The target is the bacterial peptide methionine sulfoxide reductase MsrB.

Target sequence: MNEAKSASGYDLTPLTDAEKQKNAAELTEEERRILLNQGTEPPFCGGLLDNKESGVYHCKLCDLPLFSSDSKFESGTGWPSFYAPFDEAHIREIRDISHGMIRTEIRCTRCDGHLGHVFPDGPAPTGLRYCLNSASMVFKAR

Starting minibinder: GLDEVELDYLLRRALVLLRAGRVDDDENVAEVFAIYRAISEFLRGYRGVMAREFRRRFRRVRRRFRRYERAVRRLRQ

Modelled complex:
Amino acid sequence: MNEAKSASGYDLTPLTDAEKQKNAAELTEEERRILLNQGTEPPFCGGLLDNKESGVYHCKLCDLPLFSSDSKFESGTGWPSFYAPFDEAHIREIRDISHGMIRTEIRCTRCDGHLGHVFPDGPAPTGLRYCLNSASMVFKAR
Amino acid sequence: GLDEVELDYLLRRALVLLRAGRVDDDENVAEVFAIYRAISEFLRGYRGVMAREFRRRFRRVRRRFRRYERAVRRLRQ
């Protein structure tokens, strides 16, 4: 109903299937595998893992801002890690509970593209580790 | 199903819970056993790029799990 803007001022209207397909045509096969088919890039190989520039990480499929460099930290896991999103409304969490385990996938709110996972083993202030595929994001320097 | 990021997390989480060594904490016991089962099942058929690395890390988890399991059984006898 009334869904359009996040607190940070971005349009959250979901992409139509046609828009999603059009945007996906500009991606590489590996990027589509990750964003559309829930793939995972190899650890220590992603192009944004060691990026230390100041700026914002945007969804590669729909360009919604997802994470700020201000929350990026070195986790030692081989995937880009953040302790908080750019705007909580820009990230959708999907929880799956399987026999005493909680698994939480994260997706872009606007395009439903697969981003990675969030875990409760992160640093202060949130205690959370958002673990992202570099292939799901494009970095825009400040 | 689980992916490689989730398996990486579970391997790390397992070591945290096993290092704590709380055999009289039913929630800790249940979580450790669930994680061990999940990792074992994933690795049984896994052929991905991380196969050697994950199996190496799992050997360490398995050794600690066996000691933990024995301690749990002793407490409950």

All structures and binding changes here are computed predictions, not measurements.

Round 1 makes the substitution V5->Q in the binder's first helix, and predicted binding is greatly improved. Valine sits against target W79, F119 and C131. Glutamine keeps W79 and C131, trades F119 for T40 and forms a hydrogen bond to target H117. Its longer reach and polar tip probably both suit this partly polar pocket. This design becomes the parent.

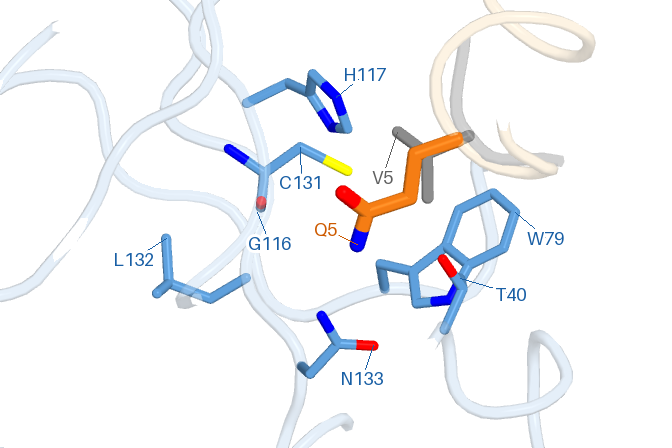
V5->Q, with the old side chain in gray, the new one in orange and target residues, including T40, W79, H117 and C131, in blue. Here and below, any dashes link polar atoms that lie close in one sampled model; the text goes by what most predictions agree on, which may be fewer bonds.

Round 2 tries E4->Y + E6->R + A38->E, and the modelled interaction gets much weaker. The tyrosine spreads from target W79 onto the T40 to P43 loop, while the new glutamate in helix 2 only grazes target M101. At binder position 6, a salt bridge to target R103 gives way to two neighbouring positive charges, and the binder's first three residues lose contacts. Repulsion is a likely cause, though the substitutions are not tested separately. The parent stays.

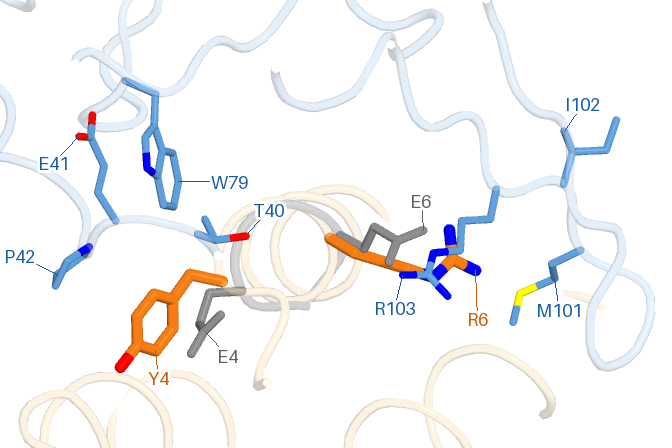
E4->Y and E6->R near target T40, E41, P42, W79 and R103.

In round 3, Q5->W is predicted to be very harmful. Glutamine fits among target T40, W79, H117 and C131, but the tryptophan variant cannot be placed reliably, so there are no new contacts to read. The indole may simply be too bulky for the pocket. The binder keeps Q5.

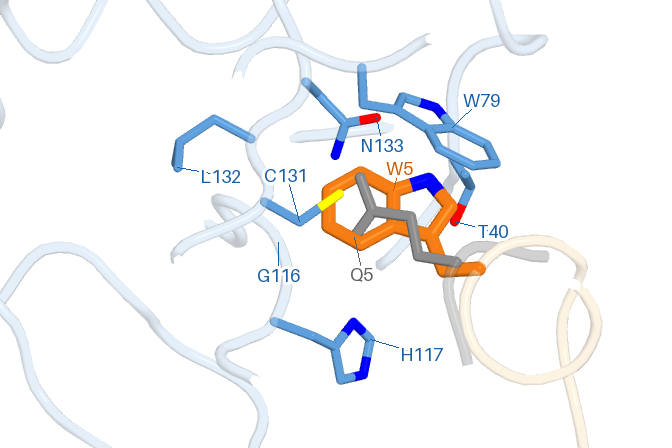
Q5->W with target T40, W79, H117 and C131.

Round 4 tests Q5->T, and predicted binding is reduced. Threonine still hydrogen-bonds to target H117 and touches W79 and C131, but exchanges T40 for F119, and binder I35 and A38 come away from target M101. The hydrogen bond alone seems insufficient, and a short, branched side chain may fill the site less well. The parent is retained.

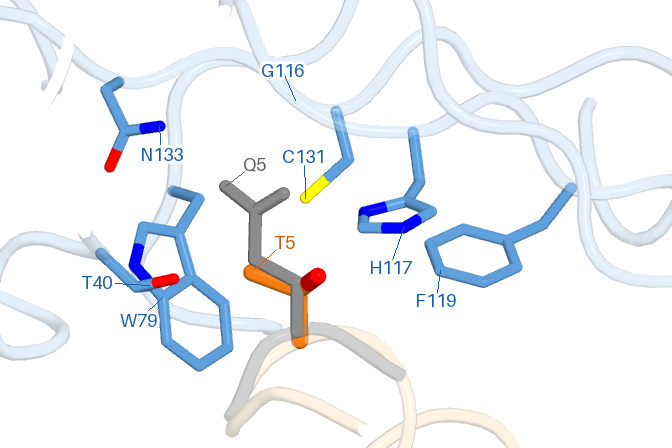
Q5->T among target T40, W79, H117, F119 and C131.

With E6->D + R22->L + V49->R in round 5, the modelled interaction gets weaker. Aspartate preserves the salt bridge to target R103 and the contact with H117, but no longer reaches F119. In the binder's loops, position 22 has no lasting target contact in either form, and position 49 stays against target P42. The shorter acid is a plausible but unproven cause. None of the three is kept.

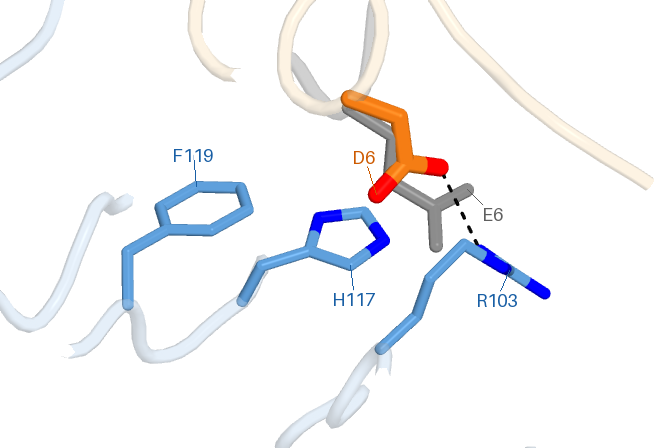
E6->D beside target R103, H117 and F119.

Round 6 introduces V16->R, which leaves predicted binding essentially unchanged. This helix 1 valine makes no consistent contact with the target, and arginine only brushes target D121. Opposite charges that meet so loosely at an exposed edge probably contribute little. The parent carries on with V16.

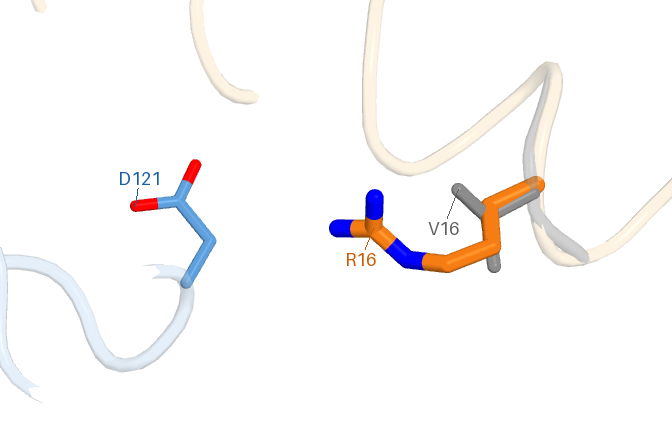
V16->R and target D121.

Round 7 combines R12->T + A34->Y + V49->R, and predicted binding is sharply reduced. Binder R12, in helix 1, donates a hydrogen bond to the backbone of target G76, whereas threonine falls out of contact. The tyrosine in helix 2 rests more fully on target H99 and M101, but binder I35 and A38 lose M101. The new arginine adds target C45 to P42. The added packing apparently fails to offset the losses, with no single substitution clearly responsible, and the set is dropped.

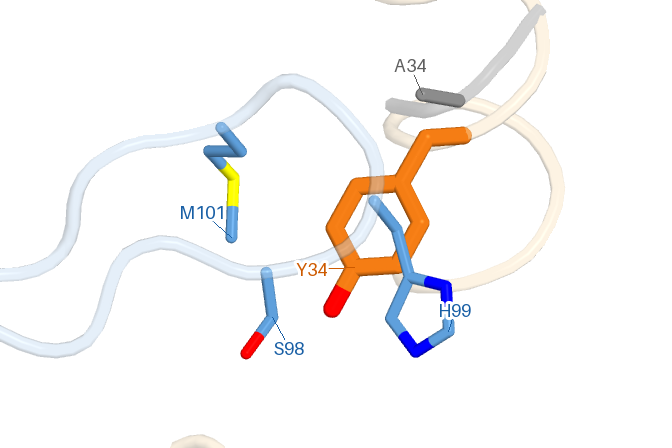
A34->Y next to target S98, H99 and M101.

Round 8 makes E6->A, and the modelled interaction becomes far weaker. Alanine gives up the salt bridge to target R103 and nearly all the packing against H117 and F119. The backbone hydrogen bond from binder G1 to target R103 also disappears. As a lone substitution, this shows that the glutamate matters to the prediction, perhaps partly by positioning R103 for the binder's N-terminus. E6 stays.

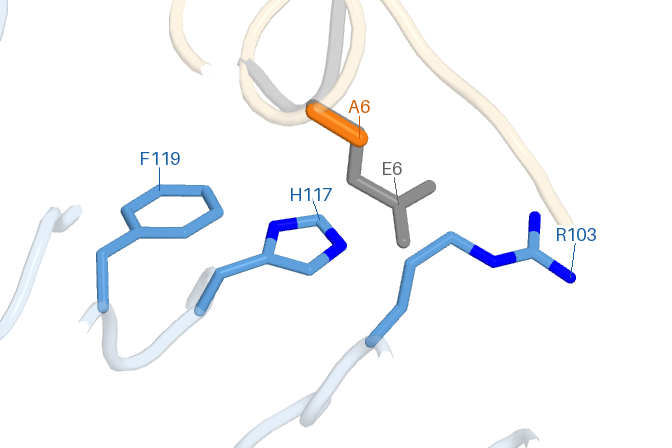
E6->A facing target R103, H117 and F119.

In round 9, L2->I + E4->V + Q5->M is predicted to be helpful. Methionine loses glutamine's hydrogen bond but keeps target T40, W79 and C131, and also lies against G116, H117, L132 and N133. A flexible thioether is a reasonable match for an enzyme that acts on oxidized methionine. Valine at binder position 4 adds target T40 and P43 to W79, while isoleucine at position 2 holds target R103 more loosely than leucine does.

Elsewhere, binder A34, V49 and M50 gain target G100, P43 and F44 respectively, and binder I35 leaves target M101. Fuller packing of the pocket may explain the gain, but the credit belongs to the set. All three substitutions pass into the new parent.

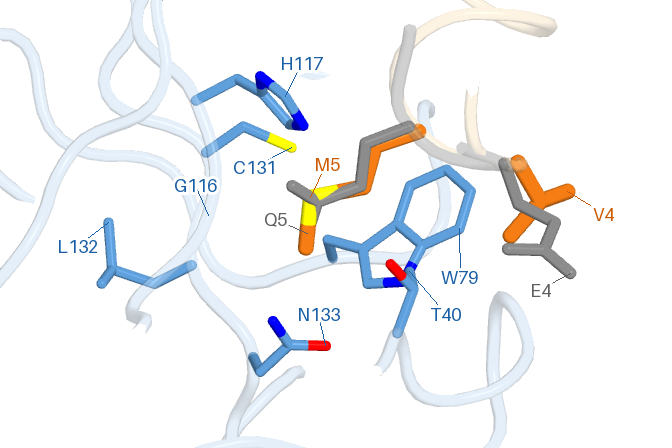
Q5->M and E4->V with target T40, W79, G116, H117, C131, L132 and N133.

Round 10 tries E6->S, and predicted binding is reduced. Serine is short and uncharged, so it loses the salt bridge and only skims target R103 and H117. Binder D3 also loses its hydrogen bond to target H117. New contacts from binder M5 to target F119 and binder I35 to target M101 do not appear to compensate, and the parent stands.

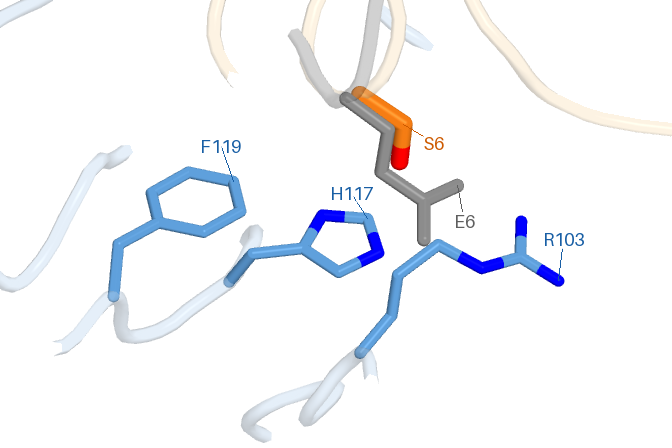
E6->S near target R103, H117 and F119.

The modelled interaction gets weaker with round 11's substitutions, M5->Q + R22->V + V49->P. Glutamine recovers its hydrogen bond to target H117 but gives up G116, L132 and N133. Proline keeps target P42 while losing P43 and C45, and binder V4 and F54 also leave P43. Binder position 22 remains off the interface. Thinner packing in the pocket, along the target loop, or both could be responsible. The parent is unchanged.

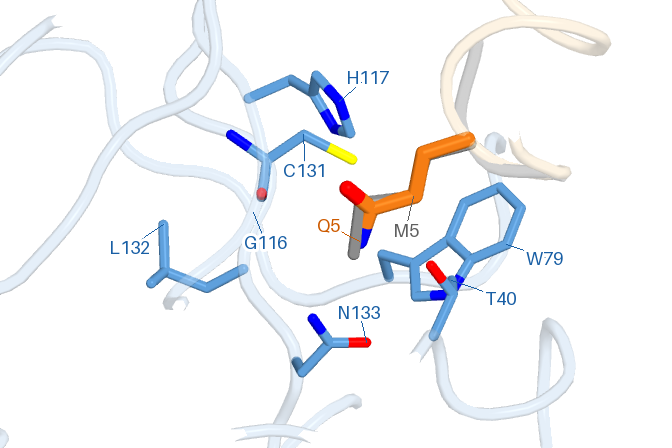
M5->Q among target T40, W79, H117, C131 and N133.

Round 12 makes L10->V + Y46->F + M50->I, a set predicted to be harmful. Valine still meets target M101. In the binder loop, phenylalanine loses tyrosine's faint touch on target P43, and isoleucine keeps P43 but misses F44. Binder R12 trades its salt bridge with target D121 for a hydrogen bond to the G76 backbone, and binder D3 and V4 lose some packing. These conservative changes seem to loosen the fit, although their separate effects are unknown. They are not carried forward.

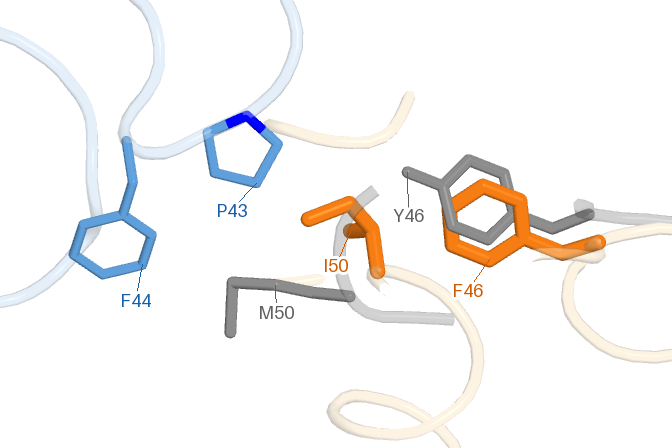
M50->I and Y46->F beside target P43 and F44.

Round 13 tests G1->M + E6->D + A34->R, and predicted binding is greatly reduced. Methionine lacks the backbone hydrogen bond that glycine makes to target R103. Aspartate retains the salt bridge but loses target H117 and F119, and binder D3 loses its packing on target T40 and its bond to H117. The arginine gains a hydrogen bond to the backbone of target G100. As in round 5, charge alone may not suffice at position 6, but aspartate is again accompanied by other changes. The parent is kept.

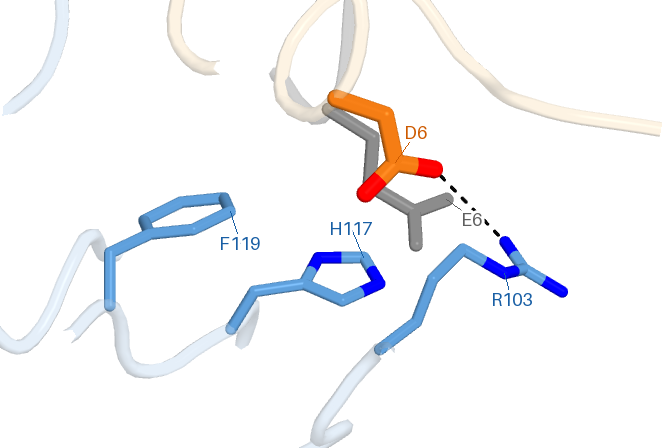
E6->D with target R103, H117 and F119.

In round 14, M5->V makes the modelled interaction much weaker. Valine touches target T40, W79, H117, F119 and C131, but not G116, L132 or N133, which methionine reaches. Neighbouring binder residues D3 and E6 lose contacts too. Together with rounds 1 and 4, this single substitution suggests that the pocket prefers a long side chain to one that branches near the backbone. M5 remains.

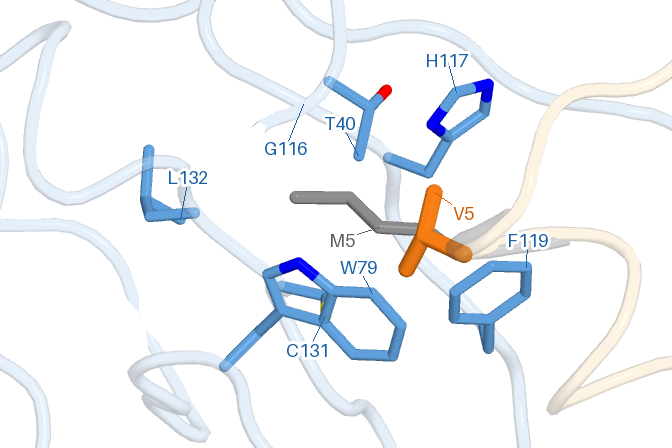
M5->V among target W79, G116, H117, F119, C131 and L132.

Round 15 introduces D8->L in helix 1, and it is predicted to be harmful. Aspartate lies against target W79, whereas leucine contacts T77 instead, and binder V4 and F54 both lose target P43. The greasier side chain may shift how the helix sits rather than add to the packing on the tryptophan. The parent keeps D8.

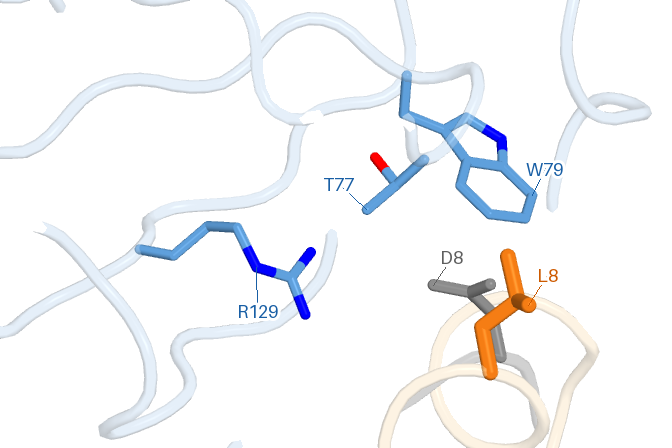
D8->L near target T77, W79 and R129.

Round 16 makes F54->R in helix 3, and predicted binding falls steeply. Phenylalanine rests on target P43, a commonly favourable pairing of aromatic ring and proline, while arginine finds no stable partner on the target. Binder V4 also loses P43. Binder R12 moves from target D121 and R129 toward the G76 backbone, giving up its salt bridge. The ring probably supports a nonpolar cluster around P43. The substitution is discarded.

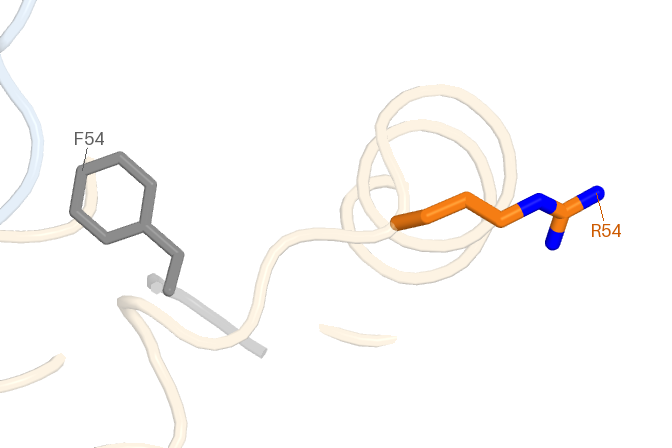
F54->R, with the old binder laid onto the new pose and no target residue close enough to be drawn.

The best design overall is the parent from round 9. It differs from the start by L2->I + E4->V + V5->M, its predicted binding is much improved, and its interface is modelled with confidence.

Final sequence: GIDVMELDYLLRRALVLLRAGRVDDDENVAEVFAIYRAISEFLRGYRGVMAREFRRRFRRVRRRFRRYERAVRRLRQ

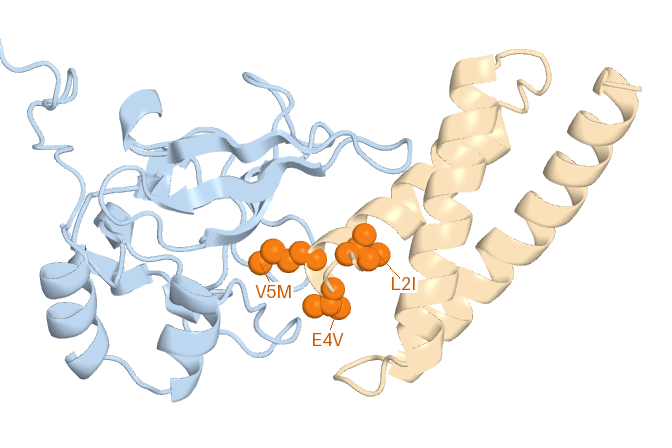
The whole final complex, with the target in pale blue, the binder in pale orange and the side chains that differ from the start as orange spheres.

Against this target, the predictions favor an interface carried by helix 1, especially binder positions 5 and 6. Position 5 suits a long, flexible side chain in the pocket formed by target T40, W79, H117 and C131. Methionine appears in the best design and glutamine also does well, though the two are never compared in isolation. Valine, threonine and tryptophan fare worse. Position 6 favors glutamate, which pairs with target R103 while reaching H117 and F119. Alanine and serine reduce predicted binding there, as do the combinations containing aspartate or arginine.

Around this core, the predictions favor nonpolar side chains at binder V4, V49, M50 and F54 covering the target loop from P42 to C45, with the most direct evidence for F54. They also favor keeping binder D8 against target W79 over replacing it with leucine. In the final model, binder G1 and D3 supply hydrogen bonds, binder Y9 and L10 lie on target F119 and M101 respectively, and binder R12 pairs with target D121, though none of these is varied alone. The changes to avoid are those that underfill or crowd the pocket, remove the acid facing target R103, or put a charge in place of the aromatic ring on target P43.